Substitutions in an antibody Fv designed against FliW

The target is the flagellar assembly factor FliW from Clostridium botulinum.

Target sequence: MKLNTKYHGCIEYEEKDVIYFQKGIPGFEELNKFIIFPVEDNEVFLVFHSIENEDIGIIVTSPFNIENNYEIQLEEEQITNLKLQDEKDALVLNTVTLDSDIDKITVNLRAPIIINIKEKIGEQIIINSDKYKVKHSLFKEEA

Starting Fv, numbered sequentially along its heavy and light chains: VH: QVQLVQSGAEVKKPGASVKVSCKAFGYTSTNVLMHWVRQAPGQGLEWVGWIFLGSSITNYAQKFQGRVTMTRDTSISTAYMELSRLRSDDTAVYYCARGDEFQATFSIWGQGTMVTVSS VL: DIQMTQSPSSVSASVGDRVTIACRASESVFFFLNWYQQRPGKAPQLLIYAAKRLASGVPSRFSGSGSGTDFTLTINSLQPEDFATYYCQQYFITPRTFGGGTKLEIK

The two are predicted to dock like this:
């Protein structure tokens, strides 16, 4: 199967690599099917892309590349809906807002995307806590 | 956990090609970059390139552009690296390496494949 | 391409010593830096990722520090099994590049 993306070329994918979001994602609740692939010149960033809308691709990154102490406590309902049986089956990705000024590039630590990598299902959740920022500076070292 | 097993050692003449295989055992997601790294005898590590197993996207170090081809067969969980127009300075151990899904680390390495290029 | 420079190229030390290995990038790689250990005849193994995070199963005597262009691997209380060559690697920009290696020899 092929996806003609606006900014990332033509991407081949297989049905088994499609990740299902029953609720979609905030702002795109009607989009239920996504794939993930690397950014061509950079391995830190990934593209989280709709296969249902060629214009909708979101830059994401792993929190393990950014924040040593990033923690997510999933509610029982979320664990059940994602069919999570083992913590290692949960992939966590955070959306990135790019800027031409590298100091202004931010990552949203308040709204992680959680994926069950075995079941190929996911959900974007919102952390209801002041602990994490929506606009966490990615490349600035904080003291 | 995932193990990577590579094909056996090869002896080649200059001008030939070699194709090294790297088979994954255990959990075999395609949401992974498979990297190839080589090490000439007594020398350091040199990155050759990567292939994204999900879509066959590749990225090669400029030094190998035009001589290296990376492919995969997801039905048998195997990645391949082919290096053509071999020279004596291509003599090296060739490793495949990957991380867990979308991790940028090489936490999982194959055992290496010695490729010797001699006249 | 980002050049990675390690120093020293080799070091000789005794069991129990503290050893420090430096790695410098030709331009900022922020914190996107790995450290690998390679024992003779073996594949490399990941020690440190994201400049300072220990990989699973790595003893706490290993630590990483730094960001931007200057990075350090420290081995506290050197053990006999730490005899190996150590490599830094940046993963910020393709192509990935390794330092030249630091060979640690036990006196």

All structures and binding effects described here are computed predictions, not measurements.

Round 1 changes light Arg53 to Asn and light Phe92 to Leu, which, according to the model, likely diminishes binding greatly. Arg53 in CDR-L2 hydrogen-bonds to target Glu67 and Asn68, and Phe92 in CDR-L3 rests against target Phe139. The variant cannot be placed reliably on the target, and this round does not separate the two substitutions.

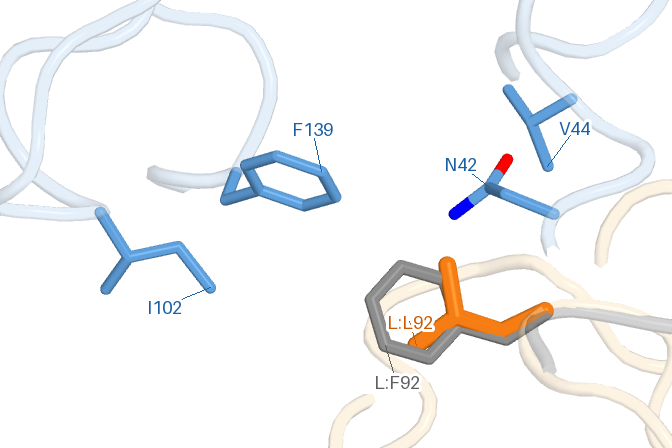
Light Phe92 to Leu, with the old side chain in gray, the new one in orange and target Asn42, Val44, Ile102 and Phe139 in blue. These views use one predicted model apiece and draw its polar contacts as dashes; the discussion ignores those that don't recur across predictions.

Round 2 tries light Lys52 to Gly; modelled binding drops sharply. Lys52 in CDR-L2 forms a salt bridge with target Glu141. Glycine removes the charge and may loosen the loop, but the new complex is too uncertain to support either explanation. The starting design stands.

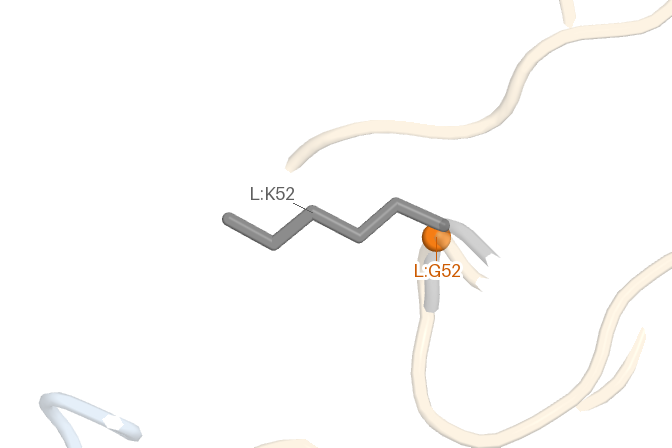
Light Lys52 to Gly, with the old binder overlaid on the new pose and no target residue near enough to draw.

In round 3, predicted affinity after light Arg53 to Asn alone is slightly improved, and the substitution is kept. Asparagine gives up the hydrogen bonds to target Glu67 and Asn68 and only grazes the surface, while the backbone of heavy Ala104 gains a bond to target Asn65. These contacts do not clearly explain the gain. The result does suggest that light Leu92, alone or in combination, caused the loss in round 1.

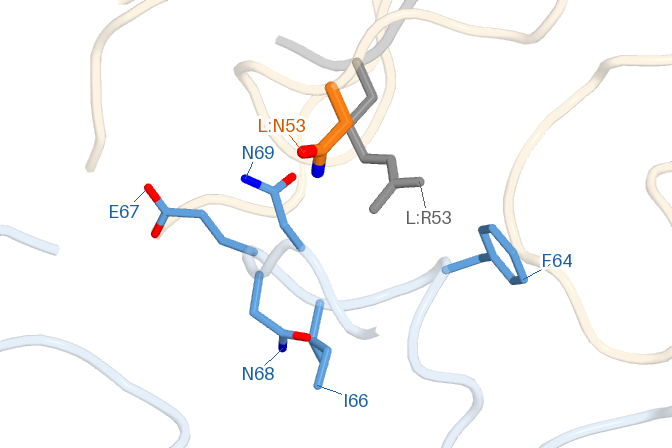
Light Arg53 to Asn, beside target Ile66, Glu67 and Asn68.

In round 4, heavy Phe102 to Leu leaves the Fv about as good a binder in the model, and is not adopted. Phe102 in CDR-H3 sits on target Ile36, Leu46 and Leu91. Leucine keeps the first two and adds a backbone hydrogen bond to target Asn65, so a smaller hydrophobic side chain appears sufficient.

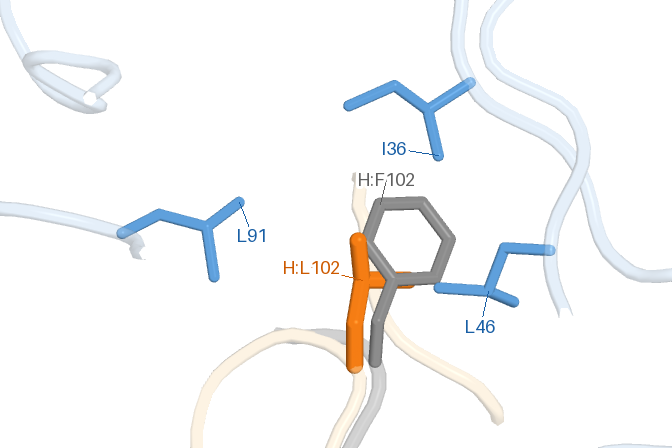
Heavy Phe102 to Leu, with target Ile36, Leu46 and Leu91.

Round 5 changes heavy Ala104 to His, which the model says likely diminishes binding. This CDR-H3 position loses its backbone hydrogen bond to target Asn65, and histidine only brushes target Phe64. The larger side chain may keep the loop from lying close to the target. Alanine stays.

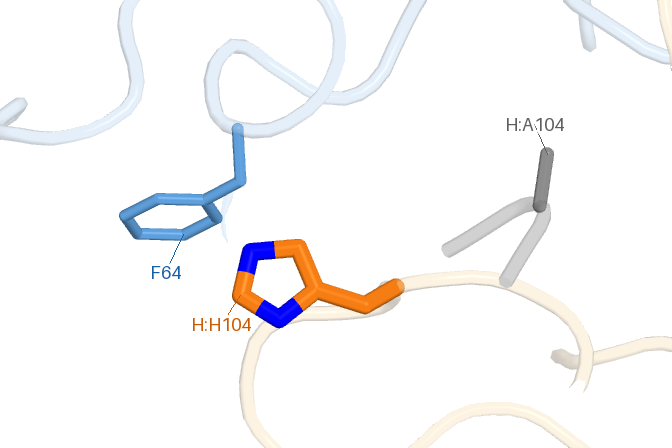
Heavy Ala104 to His near target Phe64, with the old binder overlaid on the new pose.

Round 6 tries heavy Asn31 to Phe with light Phe92 to Tyr; modelled binding rises greatly, and both are carried forward. Asn31 in CDR-H1 hardly reaches target Lys120, whereas phenylalanine lies against target Ile19, Leu91, Ile117 and Lys120, a largely nonpolar patch suited to an aromatic ring. Light Tyr92 retains the backbone hydrogen bond to target Asn42 and the contact with Phe139. The contacts point to heavy Phe31, although this round does not isolate it.

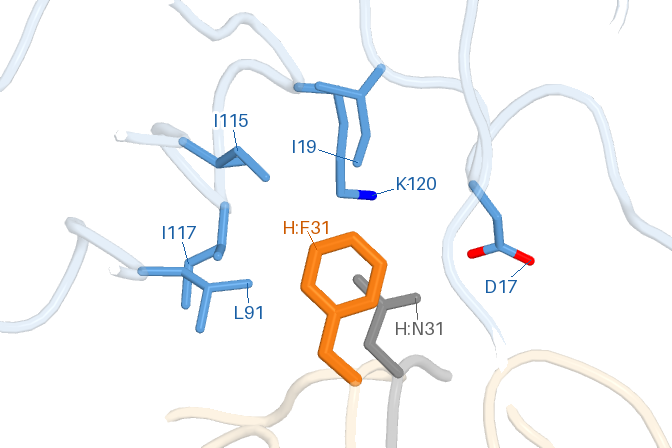
Heavy Asn31 to Phe, among target Ile19, Leu91, Ile117 and Lys120.

In round 7, predicted affinity after heavy Phe31 to Ala is reduced relative to the best design so far. Alanine makes no lasting contact with the target, probably because a methyl group cannot reach the patch that the ring covers. Phenylalanine is retained.

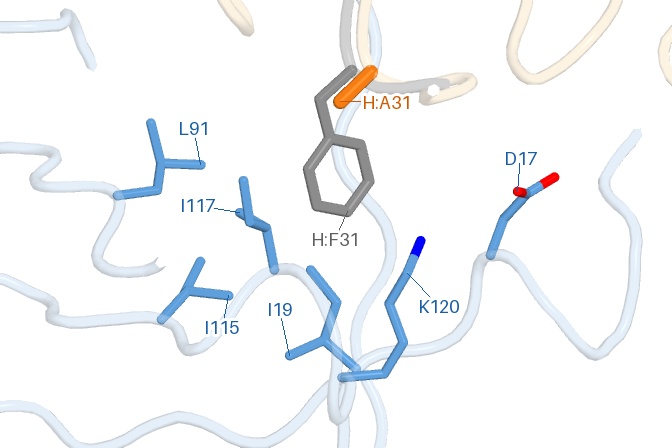
Heavy Phe31 to Ala, among target Ile19, Leu91, Ile117 and Lys120.

In round 8, heavy Ser55 to Leu makes the Fv a stronger predicted binder and joins the best design so far. Serine in CDR-H2 only skims target Glu12, while leucine nestles against target Tyr13, Asp17 and Phe37. The gain plausibly comes from covering aromatic surface that the short, polar serine leaves unused.

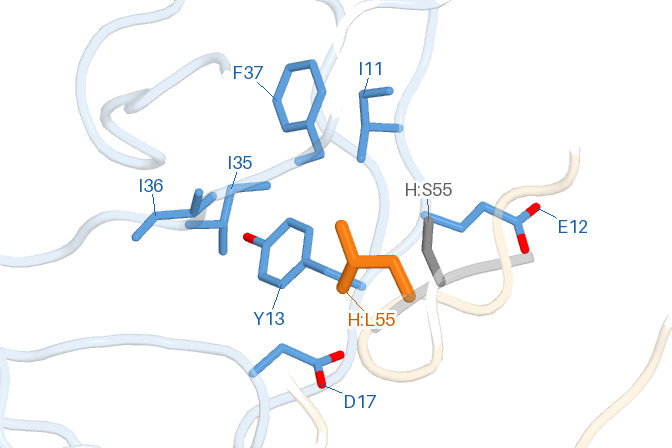
Heavy Ser55 to Leu, with target Glu12, Tyr13, Asp17 and Phe37.

Round 9 changes heavy Glu101 to Asn and light Thr94 to Ser, which by the model's account likely diminishes binding. Glu101 in CDR-H3 leans on target Ile117, a contact that fades with the shorter asparagine. Ser94 in CDR-L3 keeps threonine's contacts with target Asp41 but loses its hydrogen bond to Glu43. Either substitution could be responsible, and neither is kept.

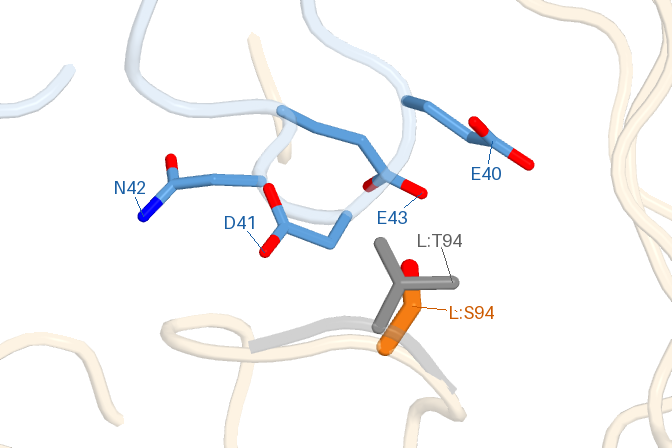
Light Thr94 to Ser, beside target Glu40, Asp41, Asn42 and Glu43.

Round 10 tries heavy Phe52 to Tyr with light Tyr91 to Gly; computed binding drops, and the pair is set aside. Tyr52 in CDR-H2 preserves the packing against target Ile36, Phe37 and Pro38 and adds a hydrogen bond to the Ile36 backbone. Light position 91 in CDR-L3 has only faint target contacts before and after. These contacts do not explain the drop, though glycine might deprive the loop of support.

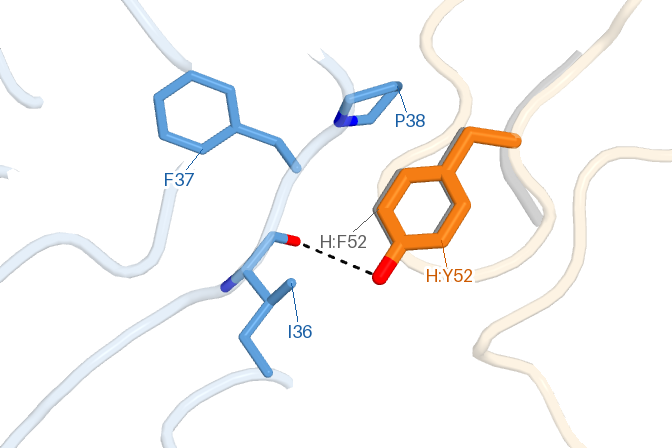
Heavy Phe52 to Tyr, with target Ile36, Phe37 and Pro38.

In round 11, expected affinity after heavy Glu101 to Ile is reduced, so glutamate stays. Isoleucine keeps the contact with target Ile117 and adds Leu91, but heavy Gln103 leaves target Phe64 and heavy Ala104 loses its bond to target Asn65. The branched side chain may gain local packing at the expense of the rest of CDR-H3.

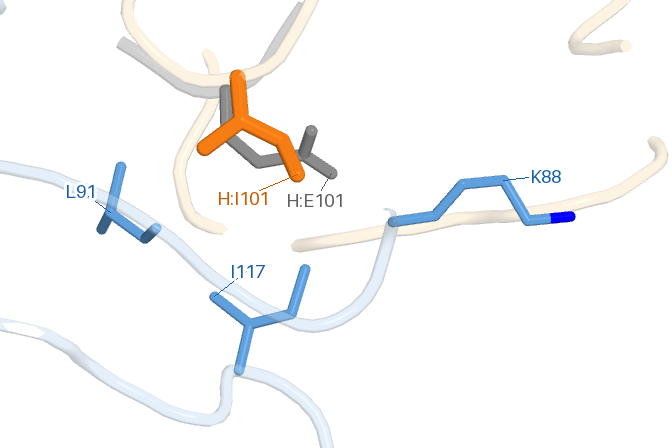
Heavy Glu101 to Ile, with target Lys88, Leu91 and Ile117.

In round 12, light Asn53 to His leaves a roughly equal binder by prediction, and is not carried forward. Asn53 has no persistent target contact at this stage, whereas histidine rests on target Asn68 and hydrogen-bonds to it. Together with round 3, this suggests that engaging Asn68 contributes little.

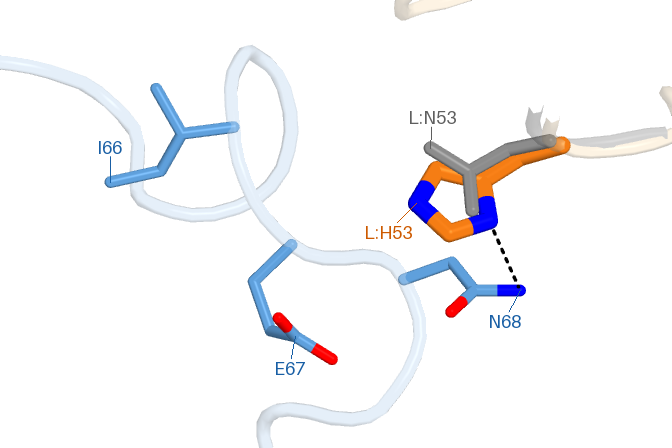
Light Asn53 to His, beside target Ile66, Glu67 and Asn68.

Round 13 combines heavy Phe102 to Leu with light Thr94 to Ser, which the model indicates likely has little effect on binding. Leucine trades target Ile36 for Leu93 while holding Leu46 and Leu91, and serine here preserves the bonds to target Asp41 and Glu43. Neither is adopted. The tolerance of serine makes heavy Asn101 the likelier cause of the loss in round 9.

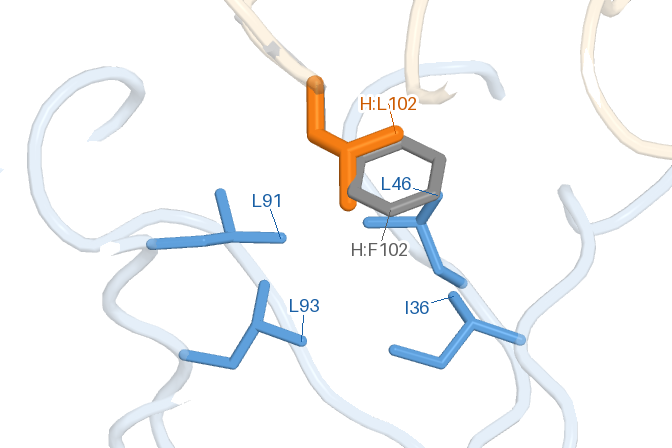
Heavy Phe102 to Leu, with target Ile36, Leu46, Leu91 and Leu93.

Round 14 tries heavy Phe31 to Ser; binding falls in the model, and phenylalanine stays. The Fv shifts on the target, with serine bonding to the backbone of target Lys88 and touching Leu91 and Ile117. The ring's contacts with target Ile19 and Lys120 disappear, and the new polar bond apparently does not compensate.

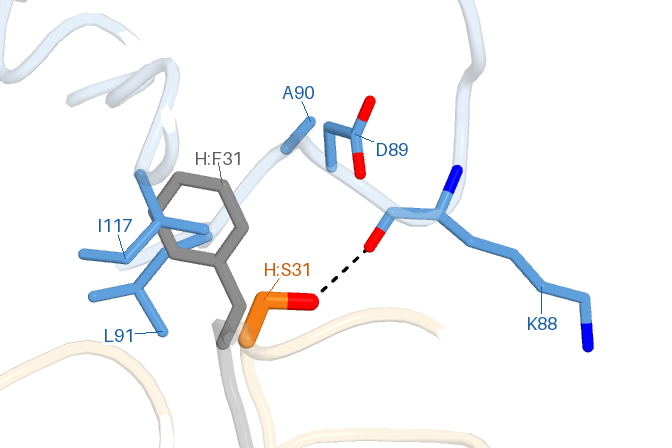
Heavy Phe31 to Ser near target Lys88, Leu91 and Ile117, with the old binder overlaid on the new pose.

In round 15, predicted affinity after light Tyr91 to Gly and light Arg96 to Leu is reduced, and both are discarded. Leu96 in CDR-L3 still touches target Glu43 but cannot form arginine's salt bridge with it. Losing that charge pair is a plausible cause, yet Gly91, which again makes little target contact, also accompanies the drop in round 10.

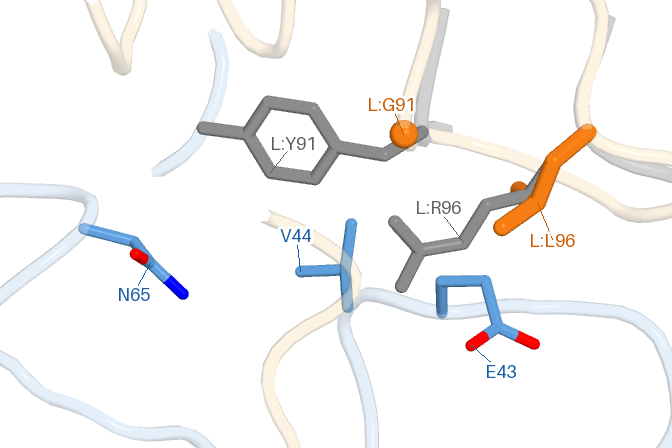
Light Arg96 to Leu and light Tyr91 to Gly, with target Glu43, Val44 and Asn65.

In round 16, light Thr94 to Arg leaves a slightly weaker predicted binder, and is not kept. Arginine forms a salt bridge with target Glu43 and hydrogen-bonds to the backbone of target Val39, Glu40 and Asn42. However, the backbone pairing with target Asp41 is lost, as is the bond from heavy Asn59 to target Glu40. These losses, and the cost of ordering a long side chain, may outweigh the additions.

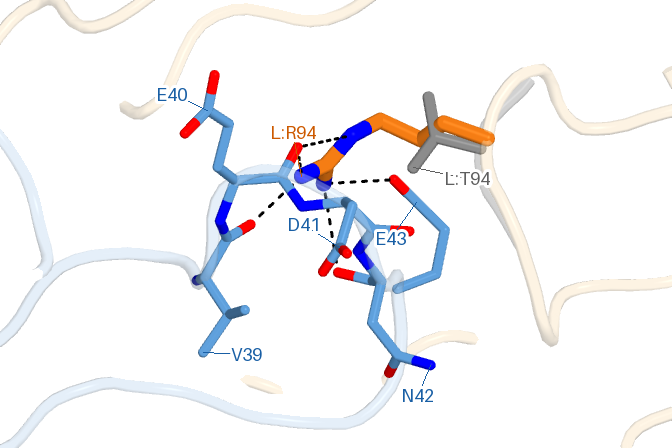
Light Thr94 to Arg, along target Val39 through Glu43.

Round 17 returns light Tyr92 to Phe, which according to the model likely leaves binding about unchanged. Both rings lie against target Phe139 and keep the backbone bond to Asn42, although a backbone pairing with target Glu43 is lost. Tyrosine stays, but its hydroxyl seems dispensable, which supports heavy Phe31 as the source of the gain in round 6.

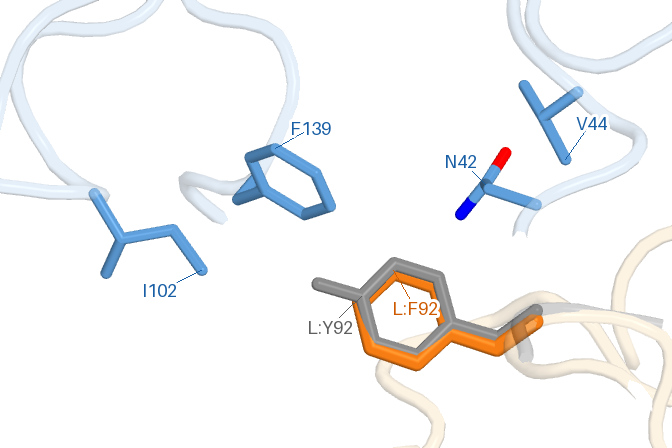
Light Tyr92 to Phe, with target Asn42, Val44, Ile102 and Phe139.

Round 18 tries heavy Phe31 to Gln; modelled binding drops steeply, and the substitution is rejected. Glutamine abandons target Ile19, Ile117 and Lys120 and only grazes Ile36, while nearby heavy Tyr27 loses its hold on target Lys88, Asp89 and Ile117. With asparagine, alanine and serine also inferior, the site appears to need both bulk and hydrophobicity.

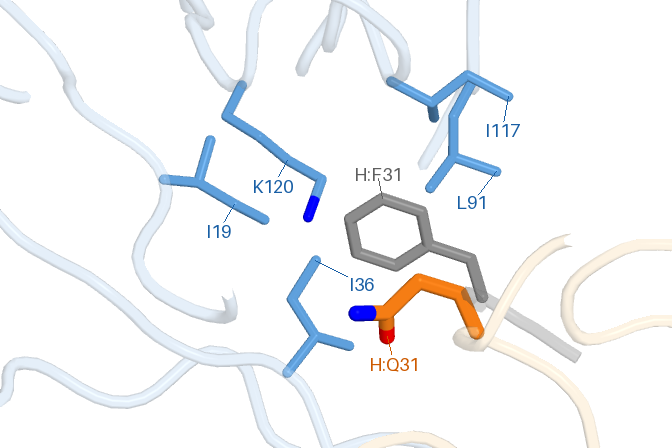
Heavy Phe31 to Gln, among target Ile19, Ile36, Ile117 and Lys120.

The best design overall is that of round 8, which is predicted to bind far better than the start and has a confidently modelled interface. It carries heavy Asn31 to Phe, heavy Ser55 to Leu, light Arg53 to Asn and light Phe92 to Tyr.

Final sequence: VH: QVQLVQSGAEVKKPGASVKVSCKAFGYTSTFVLMHWVRQAPGQGLEWVGWIFLGLSITNYAQKFQGRVTMTRDTSISTAYMELSRLRSDDTAVYYCARGDEFQATFSIWGQGTMVTVSS VL: DIQMTQSPSSVSASVGDRVTIACRASESVFFFLNWYQQRPGKAPQLLIYAAKNLASGVPSRFSGSGSGTDFTLTINSLQPEDFATYYCQQYYITPRTFGGGTKLEIK

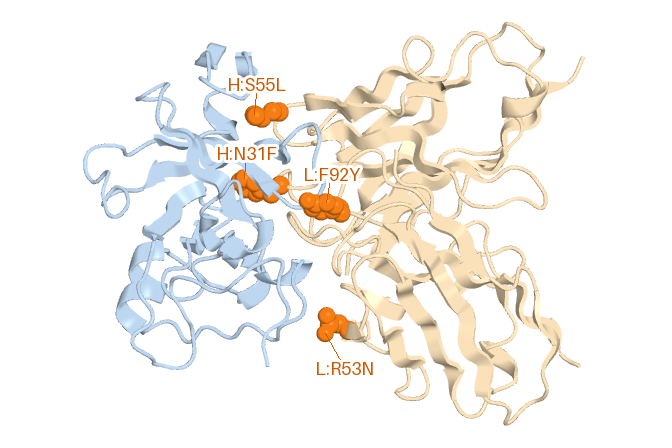
The whole final complex, with the target in pale blue, the binder in pale orange and the side chains that differ from the start as orange spheres.

The predictions favor hydrophobic side chains that reach the nonpolar patches of FliW, above all phenylalanine at heavy 31 against target Ile19 and Ile117, and leucine at heavy 55 against target Tyr13 and Phe37. Heavy 102 accepts phenylalanine or leucine on target Leu46 and Leu91, and light 92 accepts phenylalanine or tyrosine on target Phe139. At the target's acidic loop from Glu40 to Glu43, the favored arrangement is threonine or serine at light 94, pairing backbones with target Asp41, and probably arginine at light 96 opposite target Glu43.

The predictions disfavor small or polar residues at heavy 31, histidine in place of heavy Ala104, isoleucine in place of heavy Glu101 and glycine in place of light Lys52. Light Gly91, light Leu92 and heavy Asn101 are also suspect, though tested only in pairs. Added hydrogen bonds at light 53 and 94 bring no predicted benefit; the clearest gains come from covering nonpolar surface while leaving the existing backbone contacts intact.